The target is a DsrE family protein from Hahella.

Target sequence: MDTKEIWLIYHKASLNPNTPMNMDGSTYAVGIIAAPGKDLQDALVRFHELLKSNHMELLDLWKCIKHNANDYGLANEDPNEIERAIHKAQEHGKAFYACGLSSEVLAAQGIK

Starting nanobody, numbered sequentially along the chain rather than by an antibody scheme: QVQLQESGGGLVQAGSSLRLACAATGSTDSISGMGWYRQAPGKQRGMVAIIKRSGSTYYADSVKGRFTISRDNAKNTVYLQMNSLKPEDTATYYCHAQTDDDVEPGPAMFHYWGQGTQVTVSS

Predicted complex (target, then binder):
């Protein structure tokens, strides 16, 4: 029972001046977190722990899926990044960001 | 922390080439992607080229076929080869780096920007 299901959590979260992740003056980030859990509710506990420890607040959550190698929806996702985060989450039993774009980067890429 | 230093900008005539370099220092093992963005006066910063850890590259339509991004992993440096330069390419060019979270818990997706290097293309 050491191998947990991994949940991919698509979300938007706040960035403010005291958020460690905020190195570029952004106000939010959009991303995917890989979180281990026996079910979605369990995975969301670890998801919220990661946001809290980084002084981030959840602004929107629109997709939570159980790990499936071919089910990555964001156009500029790198499957290698997703797989790396899943492996870390399985190995360490905690949530890891798979990918994320700060609001400054989103604007510069023309992504809404 | 990651620090980025751009170099290679300058003033050139239309049709010329330039090669920009961006050296990354600090916690570089966590870099998951690097790229170049540009901002002309009165314009918003826009993507030029991105190279991911996997080697995948992405280009803005306006530079495709003229610009090439490449990476030297040993030096933690990315390059932007800019050929057939046009006056419309005049801008401050910024290096960007994204990091992922490694083994230790913490923020996963930091975004870092360099200070910029000026490219000016005269007619």
């Amino acid at each position: 029972m050491d191998t947990k299901e991994i949940w991919l959590i698509y979300h938007k979260a706040s960035l403010n001046p005291n958020t460690p992740m905020n190195m570029d003056g952004s106000t939010y980030a959009v991303g995917i977190i890989a979180a281990p859990g026996k079910d979605l509710q369990d995975a969301l506990v670890r998801f919220h722990e990661l946001l809290k420890s980084n002084h981030m607040e959840l602004l929107d959550l629109w997709k939570c899926i159980k790990h499936n190698a071919n089910d990555y929806g964001l156009a500029n996702e790198d499957p290698n990044e997703i797989e790396r985060a899943i492996h870390k989450a399985q190995e360490h039993g905690k949530a890891f960001y798979a990918c994320g774009l700060s609001s400054e980067v989103l604007a510069a890429q023309g992504i809404k | 922390q990651v620090q980025l230093q751009e170099s290679g900008g300058g003033l050139v005539q239309a049709g010329s080439s330039l090669r920009l370099a961006c050296a990354a220092t600090g916690s570089t093992d966590s870099i998951s992607g690097m790229g170049w963005y540009r901002q002309a006066p009165g314009k918003q910063r826009g993507m030029v080229a991105i190279i991911k850890r996997s080697g995948s590259t992405y280009y803005a339509d306006s530079v495709k076929g003229r610009f090439t991004i490449s990476r030297d992993n040993a030096k933690n440096t990315v390059y932007l080869q800019m050929n057939s330069l046009k006056p419309e390419d005049t801008a401050t060019y910024y290096c960007h780096a994204q990091t992922d979270d490694d083994v230790e818990p913490g923020p996963a997706m930091f975004h870092y920007w360099g200070q910029g290097t000026q490219v000016t293309v005269s007619s």

All structures and binding effects here are computed, not measured, with each variant judged by a model's score for its interface.

## Variant 1

What happens with K52Y/H96I/M109V, which edits CDR2 once and CDR3 twice?

Prediction: Affinity decreases sharply, and the starting design remains the incumbent. There, K52 forms a salt bridge with target E81, H96 rests on target V105, and M109 lies against target M21, Y97, C99 and G100. The variant cannot be placed reliably, so its contacts are unknown and no single edit can be blamed.

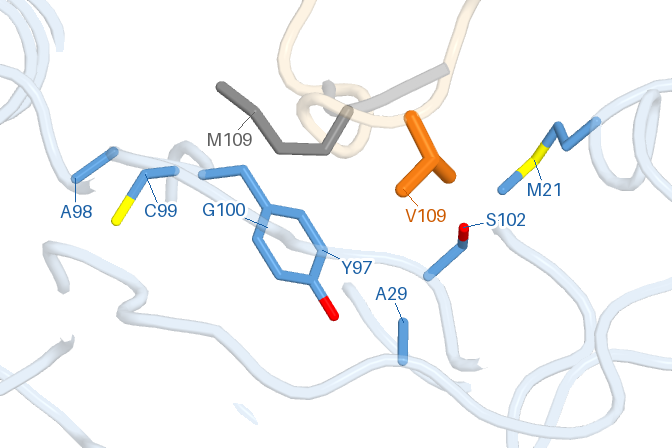
M109V near target M21, Y97, C99 and G100, with the old side chain gray, the new one orange and target residues blue. Dashes in these pictures mark polar contacts in a single prediction; only those that persist from model to model count as bonds in the text.

## Variant 2

How does Y58F/P105D/M109F fare, with the first edit in CDR2 and the others in CDR3?

Prediction: Affinity increases, and all three edits carry forward in a new incumbent. F109 keeps methionine's contacts with target M21, Y97 and G100, and trades C99 for A29. A rigid ring plausibly suits this largely nonpolar patch. D105 now grazes target K94, while position 58 has no consistent contact before or after. The edits' separate contributions are unknown.

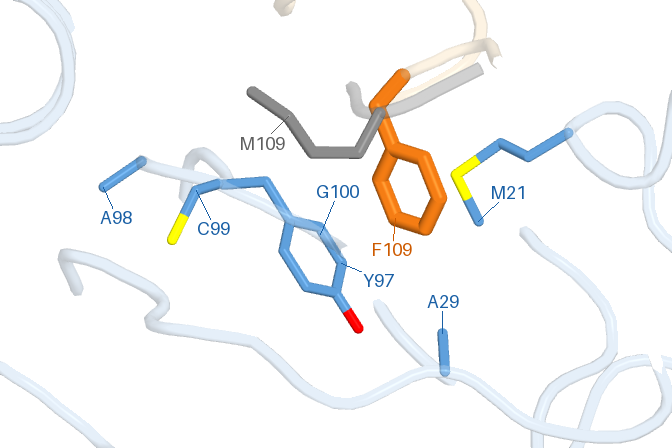
M109F among target M21, A29, Y97, C99 and G100.

## Variant 3

What does H111S do in CDR3?

Prediction: Affinity is lower, so the incumbent stays. H111 hydrogen-bonds to the backbone of target G100 and S102 and fits against L101, S102 and V105. Serine gives these up for contact and a hydrogen bond with target D24. It is probably too small to replace a ring that supplies both polar bonds and packing.

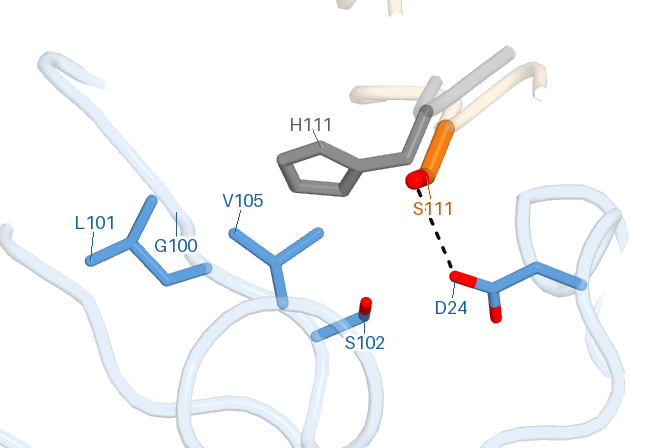
H111S with target D24, G100, L101, S102 and V105.

## Variant 4

What follows from R53Q/P107M/F110Q, spanning CDR2 and CDR3?

Prediction: A large loss of affinity leaves the incumbent in place. In the incumbent, R53 lies against the similarly charged target R84, P107 has no lasting contact, and F110 covers target M21 and M23. Glutamine removes the charge at 53 and the ring at 110, but without a dependable model of the complex the cause stays open.

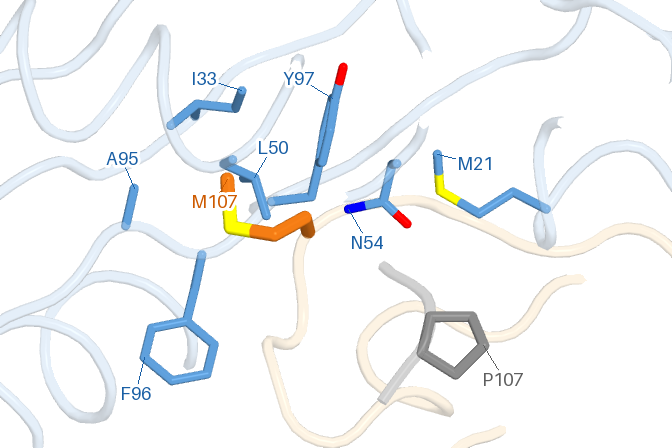
P107M, laid onto the incumbent's pose, near target L50, N54, F96 and Y97.

## Variant 5

What is the effect of adding a hydroxyl in CDR3 with F109Y?

Prediction: The variant is inferior by the score and is set aside. F109 sits against target M21, A29, Y97 and G100. Tyrosine instead lies along target A98, C99 and G100 and hydrogen-bonds to E81. The new bond apparently does not repay the nonpolar packing it displaces.

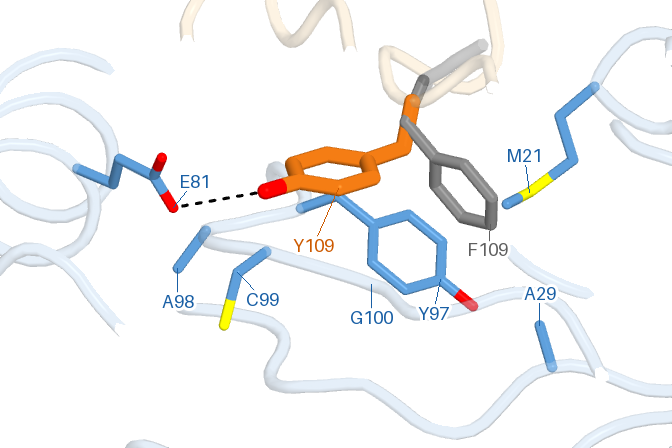
F109Y with target M21, A29, E81, Y97 and G100.

## Variant 6

How does K52V/S56G/H96D compare, with two edits in CDR2 and one in CDR3?

Prediction: Affinity falls far below the incumbent's. The edits remove the lysine that touches target D78 and pairs with E81, and put a charge where H96 meets the nonpolar target V105. S56 has no regular contact to lose. Either of the other changes could be costly, but the variant's position on the target is too uncertain to tell.

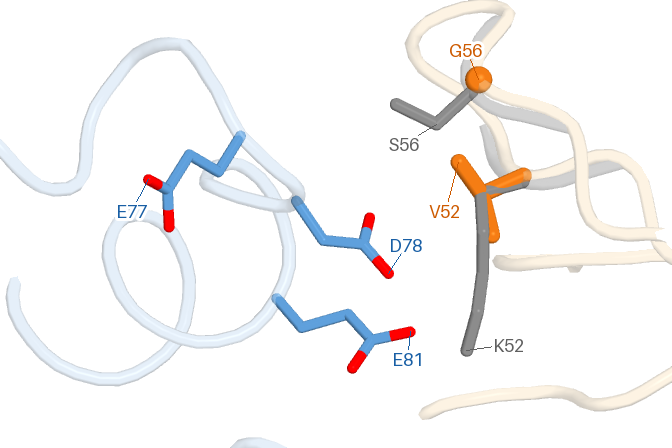
K52V/S56G, laid onto the incumbent's pose, near target E77, D78 and E81.

## Variant 7

What comes of reversing a CDR3 charge with D101R?

Prediction: Affinity decreases, and the edit is dropped. D101 rests on target F96 and hydrogen-bonds to the backbone of Y97, while its own backbone bonds to target K88. Arginine holds no consistent contact, although binder S32 gains a hydrogen bond to target E81. A long, positive side chain may fit poorly so near target K88.

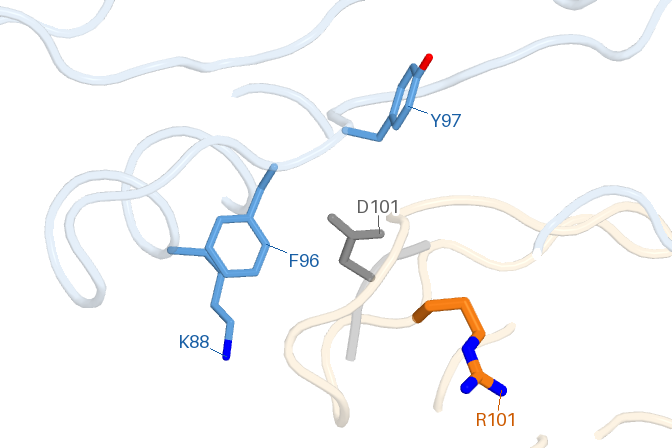
D101R beside target K88, F96 and Y97.

## Variant 8

What about D102L, at the next CDR3 position?

Prediction: The incumbent stays, as the variant's affinity is lower. D102 only brushes target K88, whereas leucine settles against target F96, and binder S32 picks up contact with target E81. These added contacts do not explain the loss. Removing a negative charge near the target lysine may matter.

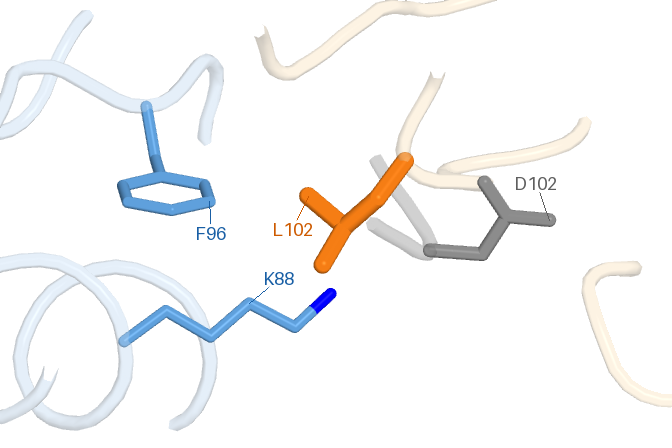
D102L next to target K88 and F96.

## Variant 9

How does a larger ring, H96W, fare at the base of CDR3?

Prediction: It brings a loss of affinity and is not kept. Histidine sits against target V105, which tryptophan hardly reaches despite its size. Binder A108 also loses target M21, and framework W113 loses its hydrogen bond to target D24. The extra bulk may disturb how the loop seats.

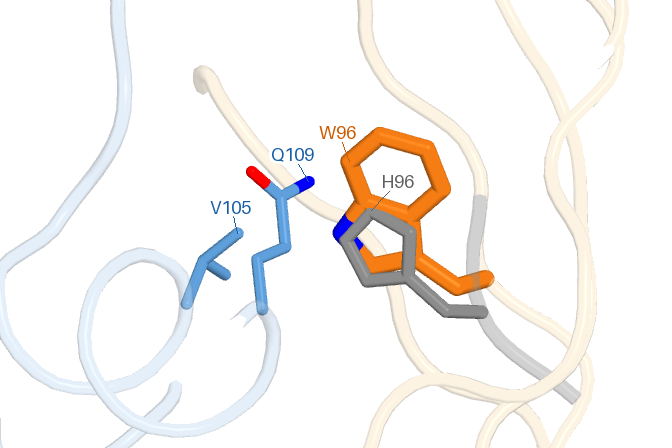
H96W near target V105 and Q109.

## Variant 10

What results from S54V/F109S, in CDR2 and CDR3 respectively?

Prediction: Affinity is lower than the incumbent's, and neither edit is kept. V54 lies against target N80, which serine only skims along with D78. S109 retains target Y97 but loses M21, A29 and G100, and binder K52 loses its salt bridge with target E81. Uncovering the nonpolar patch is a plausible cost, though the edits are not separated.

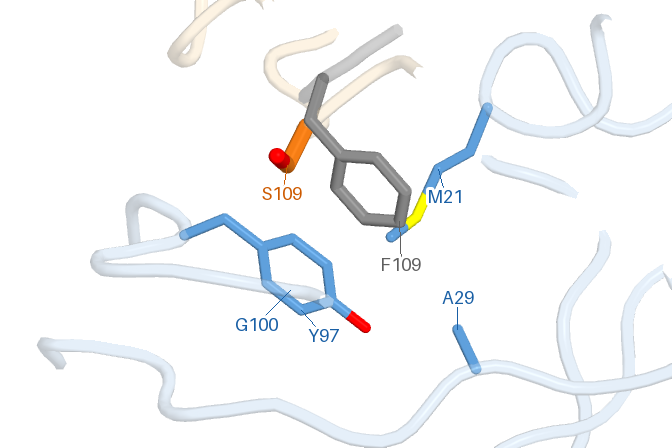
F109S with target M21, A29, Y97 and G100.

## Variant 11

What does an acid in CDR1, S32E, do?

Prediction: The variant ranks below the incumbent on affinity. S32 makes only glancing contact with target E81. Glutamate forms a salt bridge with target R84, and binder D100 gains one with target K88, but E32 also presses against the negative E81. That repulsion may outweigh the new pairings.

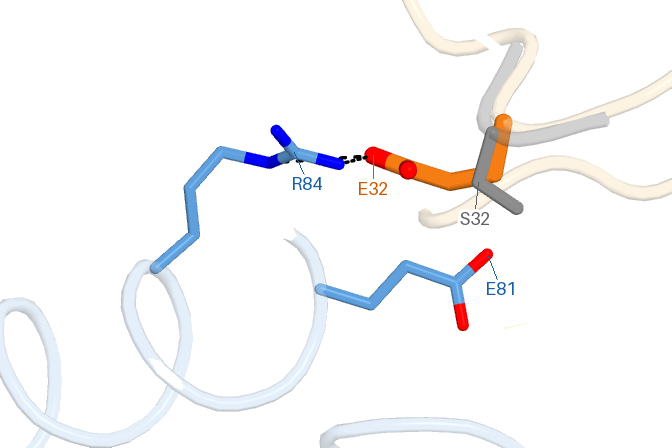
S32E beside target E81 and R84.

## Variant 12

How does the CDR3 pair D100H/F110R perform?

Prediction: Affinity is higher, and this variant becomes the incumbent. H100 exchanges aspartate's salt bridge with target R84 for packing and a hydrogen bond with target E81. R110 keeps the contacts with target M21 and M23, probably through its long aliphatic stem, and adds a hydrogen bond to the backbone of P20. Binder D102 now pairs with target R84, and binder R53 replaces K52 as the salt-bridge partner of target E81. Neither edit can be credited alone.

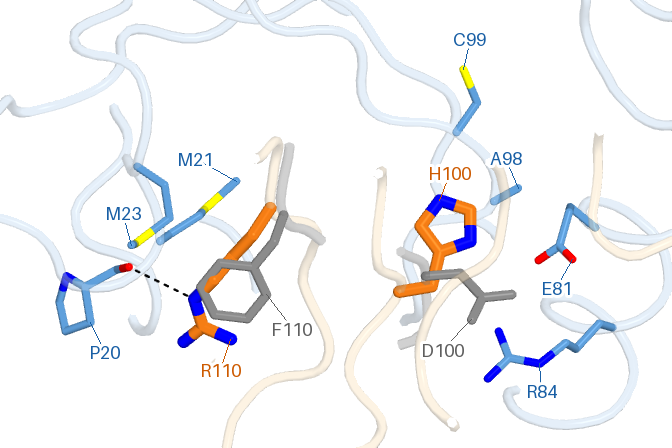
D100H/F110R with target P20, M21, M23, E81 and R84.

## Variant 13

What happens when E104Q neutralizes a CDR3 acid?

Prediction: Affinity is essentially unchanged, and the incumbent stays. E104 just reaches target K94. Glutamine lies against it and hydrogen-bonds to the backbone of target A95, while its own backbone bonds to target S53. Binder H100 and D102 also gain contacts, but binder R53 loses target E81 and R84. The changes may simply cancel.

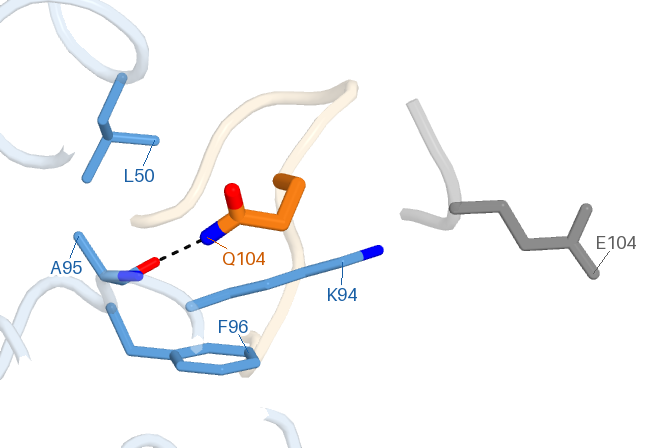
E104Q near target K94, A95 and F96, with the old binder laid onto the new pose.

## Variant 14

What is the outcome of I50F/Y59F/F109V, two CDR2 edits with one in CDR3?

Prediction: Affinity drops steeply, and all three are discarded. In the incumbent, I50 grazes target Q109, Y59 has no stable contact, and F109 covers target M21, A29, Y97 and G100. Valine may be too short for that patch, but the variant has no trustworthy placement and the other edits could contribute.

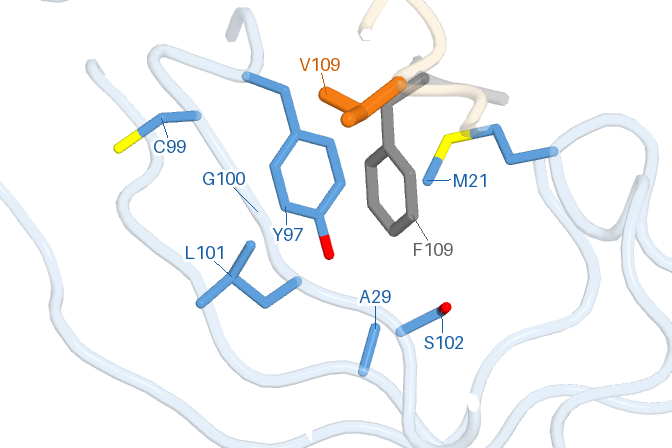
F109V among target M21, A29, Y97 and G100.

## Variant 15

How does F109Y behave now that the incumbent carries H100 and R110?

Prediction: The variant is far inferior by the score, so F109 stays. Tyrosine keeps target M21, Y97 and G100 and swaps A29 for C99, with no hydrogen bond of its own. Binder Q98 loses its bond to the backbone of target G100, while binder H100 gains contacts. These shifts hardly explain so large a loss, but both tyrosine variants suggest that the site accommodates a hydroxyl poorly.

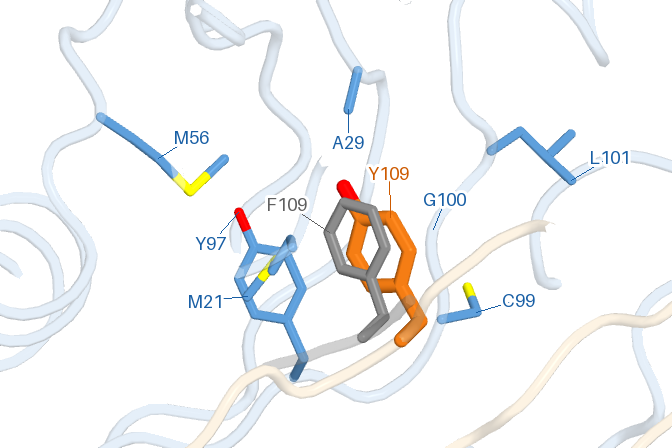
F109Y with target M21, A29, Y97, C99 and G100.

## Variant 16

What does shortening side chains in CDR2 and CDR3 with S54G/E104D/H111S do?

Prediction: Affinity decreases, leaving the incumbent unchanged. G54 bonds to target D78 through its backbone but loses serine's contact with N80. D104, like glutamate, only brushes target K94. S111 gives up histidine's bonds to the backbone of target G100 and S102 and keeps only faint contacts. H111S is a likely contributor, since it also lowers predicted affinity alone.

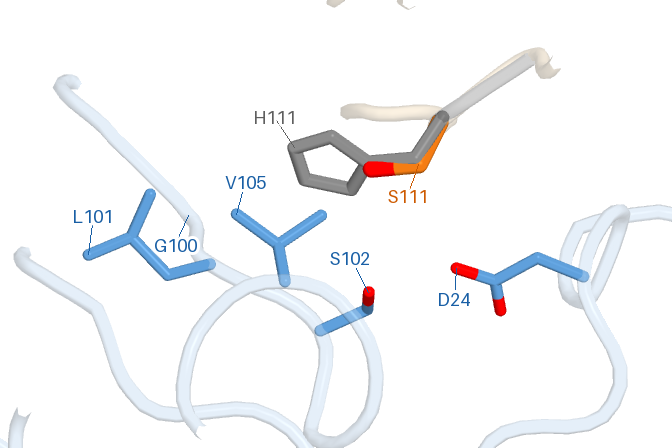
H111S near target D24, G100, S102 and V105.

## Variant 17

What follows when P107S replaces a CDR3 proline?

Prediction: There is a gain in affinity, making this the new incumbent. Proline has no lasting contact. Serine nestles against target L50 and F96 and hydrogen-bonds to the backbone of Y97, while its own backbone bonds to target N54. Binder D102 also gains target F96, though H111 loses its bond to target S102. Serine offers a hydroxyl and a backbone NH, both absent from proline, which probably help the loop settle here.

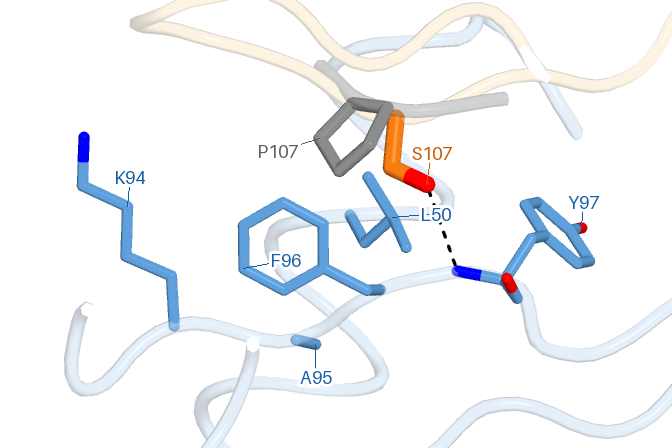
P107S with target L50, F96 and Y97.

## Variant 18

How does S107R/F109M, both in CDR3, compare?

Prediction: Affinity is lower, and the incumbent is retained. R107 still touches target L50 and F96, but trades serine's bonds with N54 and Y97 for one to the backbone of A95. It also brings a positive charge against target K94, which loses its bond to binder E104. M109 keeps target M21, Y97 and G100 but not A29. Repulsion and reduced packing could both contribute.

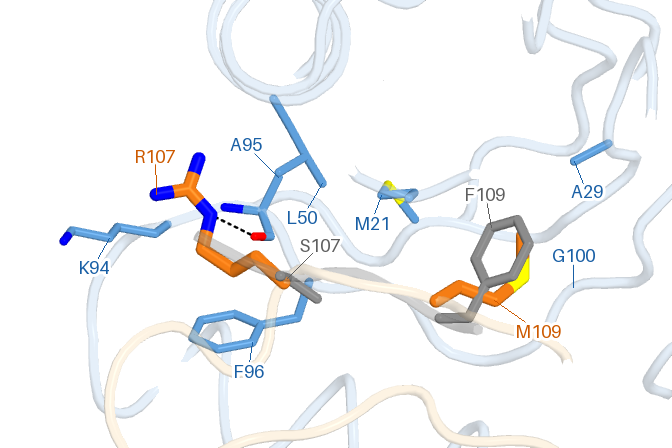
S107R/F109M with target M21, A29, L50, K94 and F96.

## Variant 19

What does exchanging two CDR3 residues with R110Y/Y112R do?

Prediction: The exchange lowers affinity and is not adopted. Y110 covers target P20, M21 and M23 but lacks arginine's hydrogen bond to the P20 backbone. R112 only skims target M23, on which tyrosine rests. Binder H100 also loses target E81. The original arrangement seems to suit both sites better, though the edits are not tested separately.

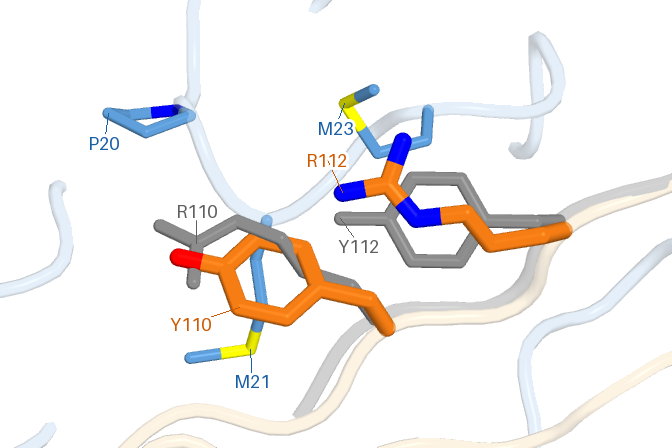
R110Y/Y112R near target P20, M21 and M23.

## The final design and what the target wants

The best design is variant 17, which carries Y58F/D100H/P105D/P107S/M109F/F110R. Its predicted affinity is far higher than that of the starting design, and its interface is modelled with confidence.

Final sequence: QVQLQESGGGLVQAGSSLRLACAATGSTDSISGMGWYRQAPGKQRGMVAIIKRSGSTFYADSVKGRFTISRDNAKNTVYLQMNSLKPEDTATYYCHAQTHDDVEDGSAFRHYWGQGTQVTVSS

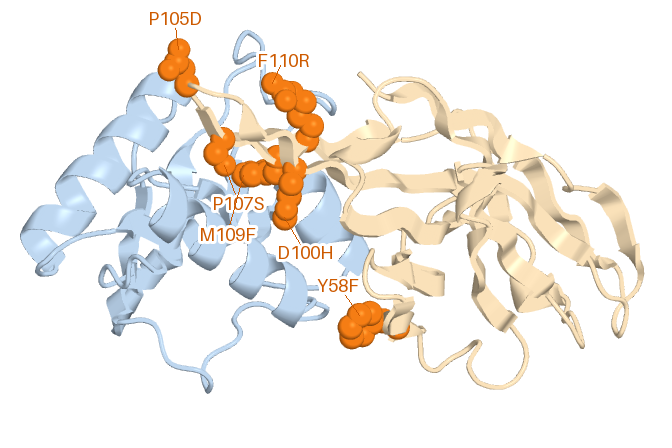
The whole final complex, with the target pale blue, the binder pale orange and side chains that differ from the start as orange spheres.

The predictions favor an interface carried mainly by CDR3. Single edits give the clearest support for three positions: a small hydrogen-bonding serine at 107, beside target N54 and Y97; phenylalanine at 109, against target M21, A29, Y97 and G100; and histidine at 111, bonding to the target G100 backbone and resting on V105. They also favor keeping H96 and the aspartates at 101 and 102.

Other preferences rest on combined edits or modelled contacts. Binder R110 and Y112 cover the target's methionine patch at M21 and M23. H100 bonds to both target E81 and R84, D102 pairs with target R84 and K88, and D105 with target K94. In CDR2, R53 and S54 meet the acidic target E81 and D78. Framework Y37 and M47 hold target A108 and Q109, and W113 holds target D24 and V105, though these binder positions are never varied.

The predictions disfavor tyrosine at 109, serine at 111, tryptophan at 96, arginine at 101, leucine at 102 and glutamate at 32. A new contact is not enough by itself: several variants gain packing or a salt bridge and still lose predicted affinity, apparently because they displace a better contact or upset the local balance of charge.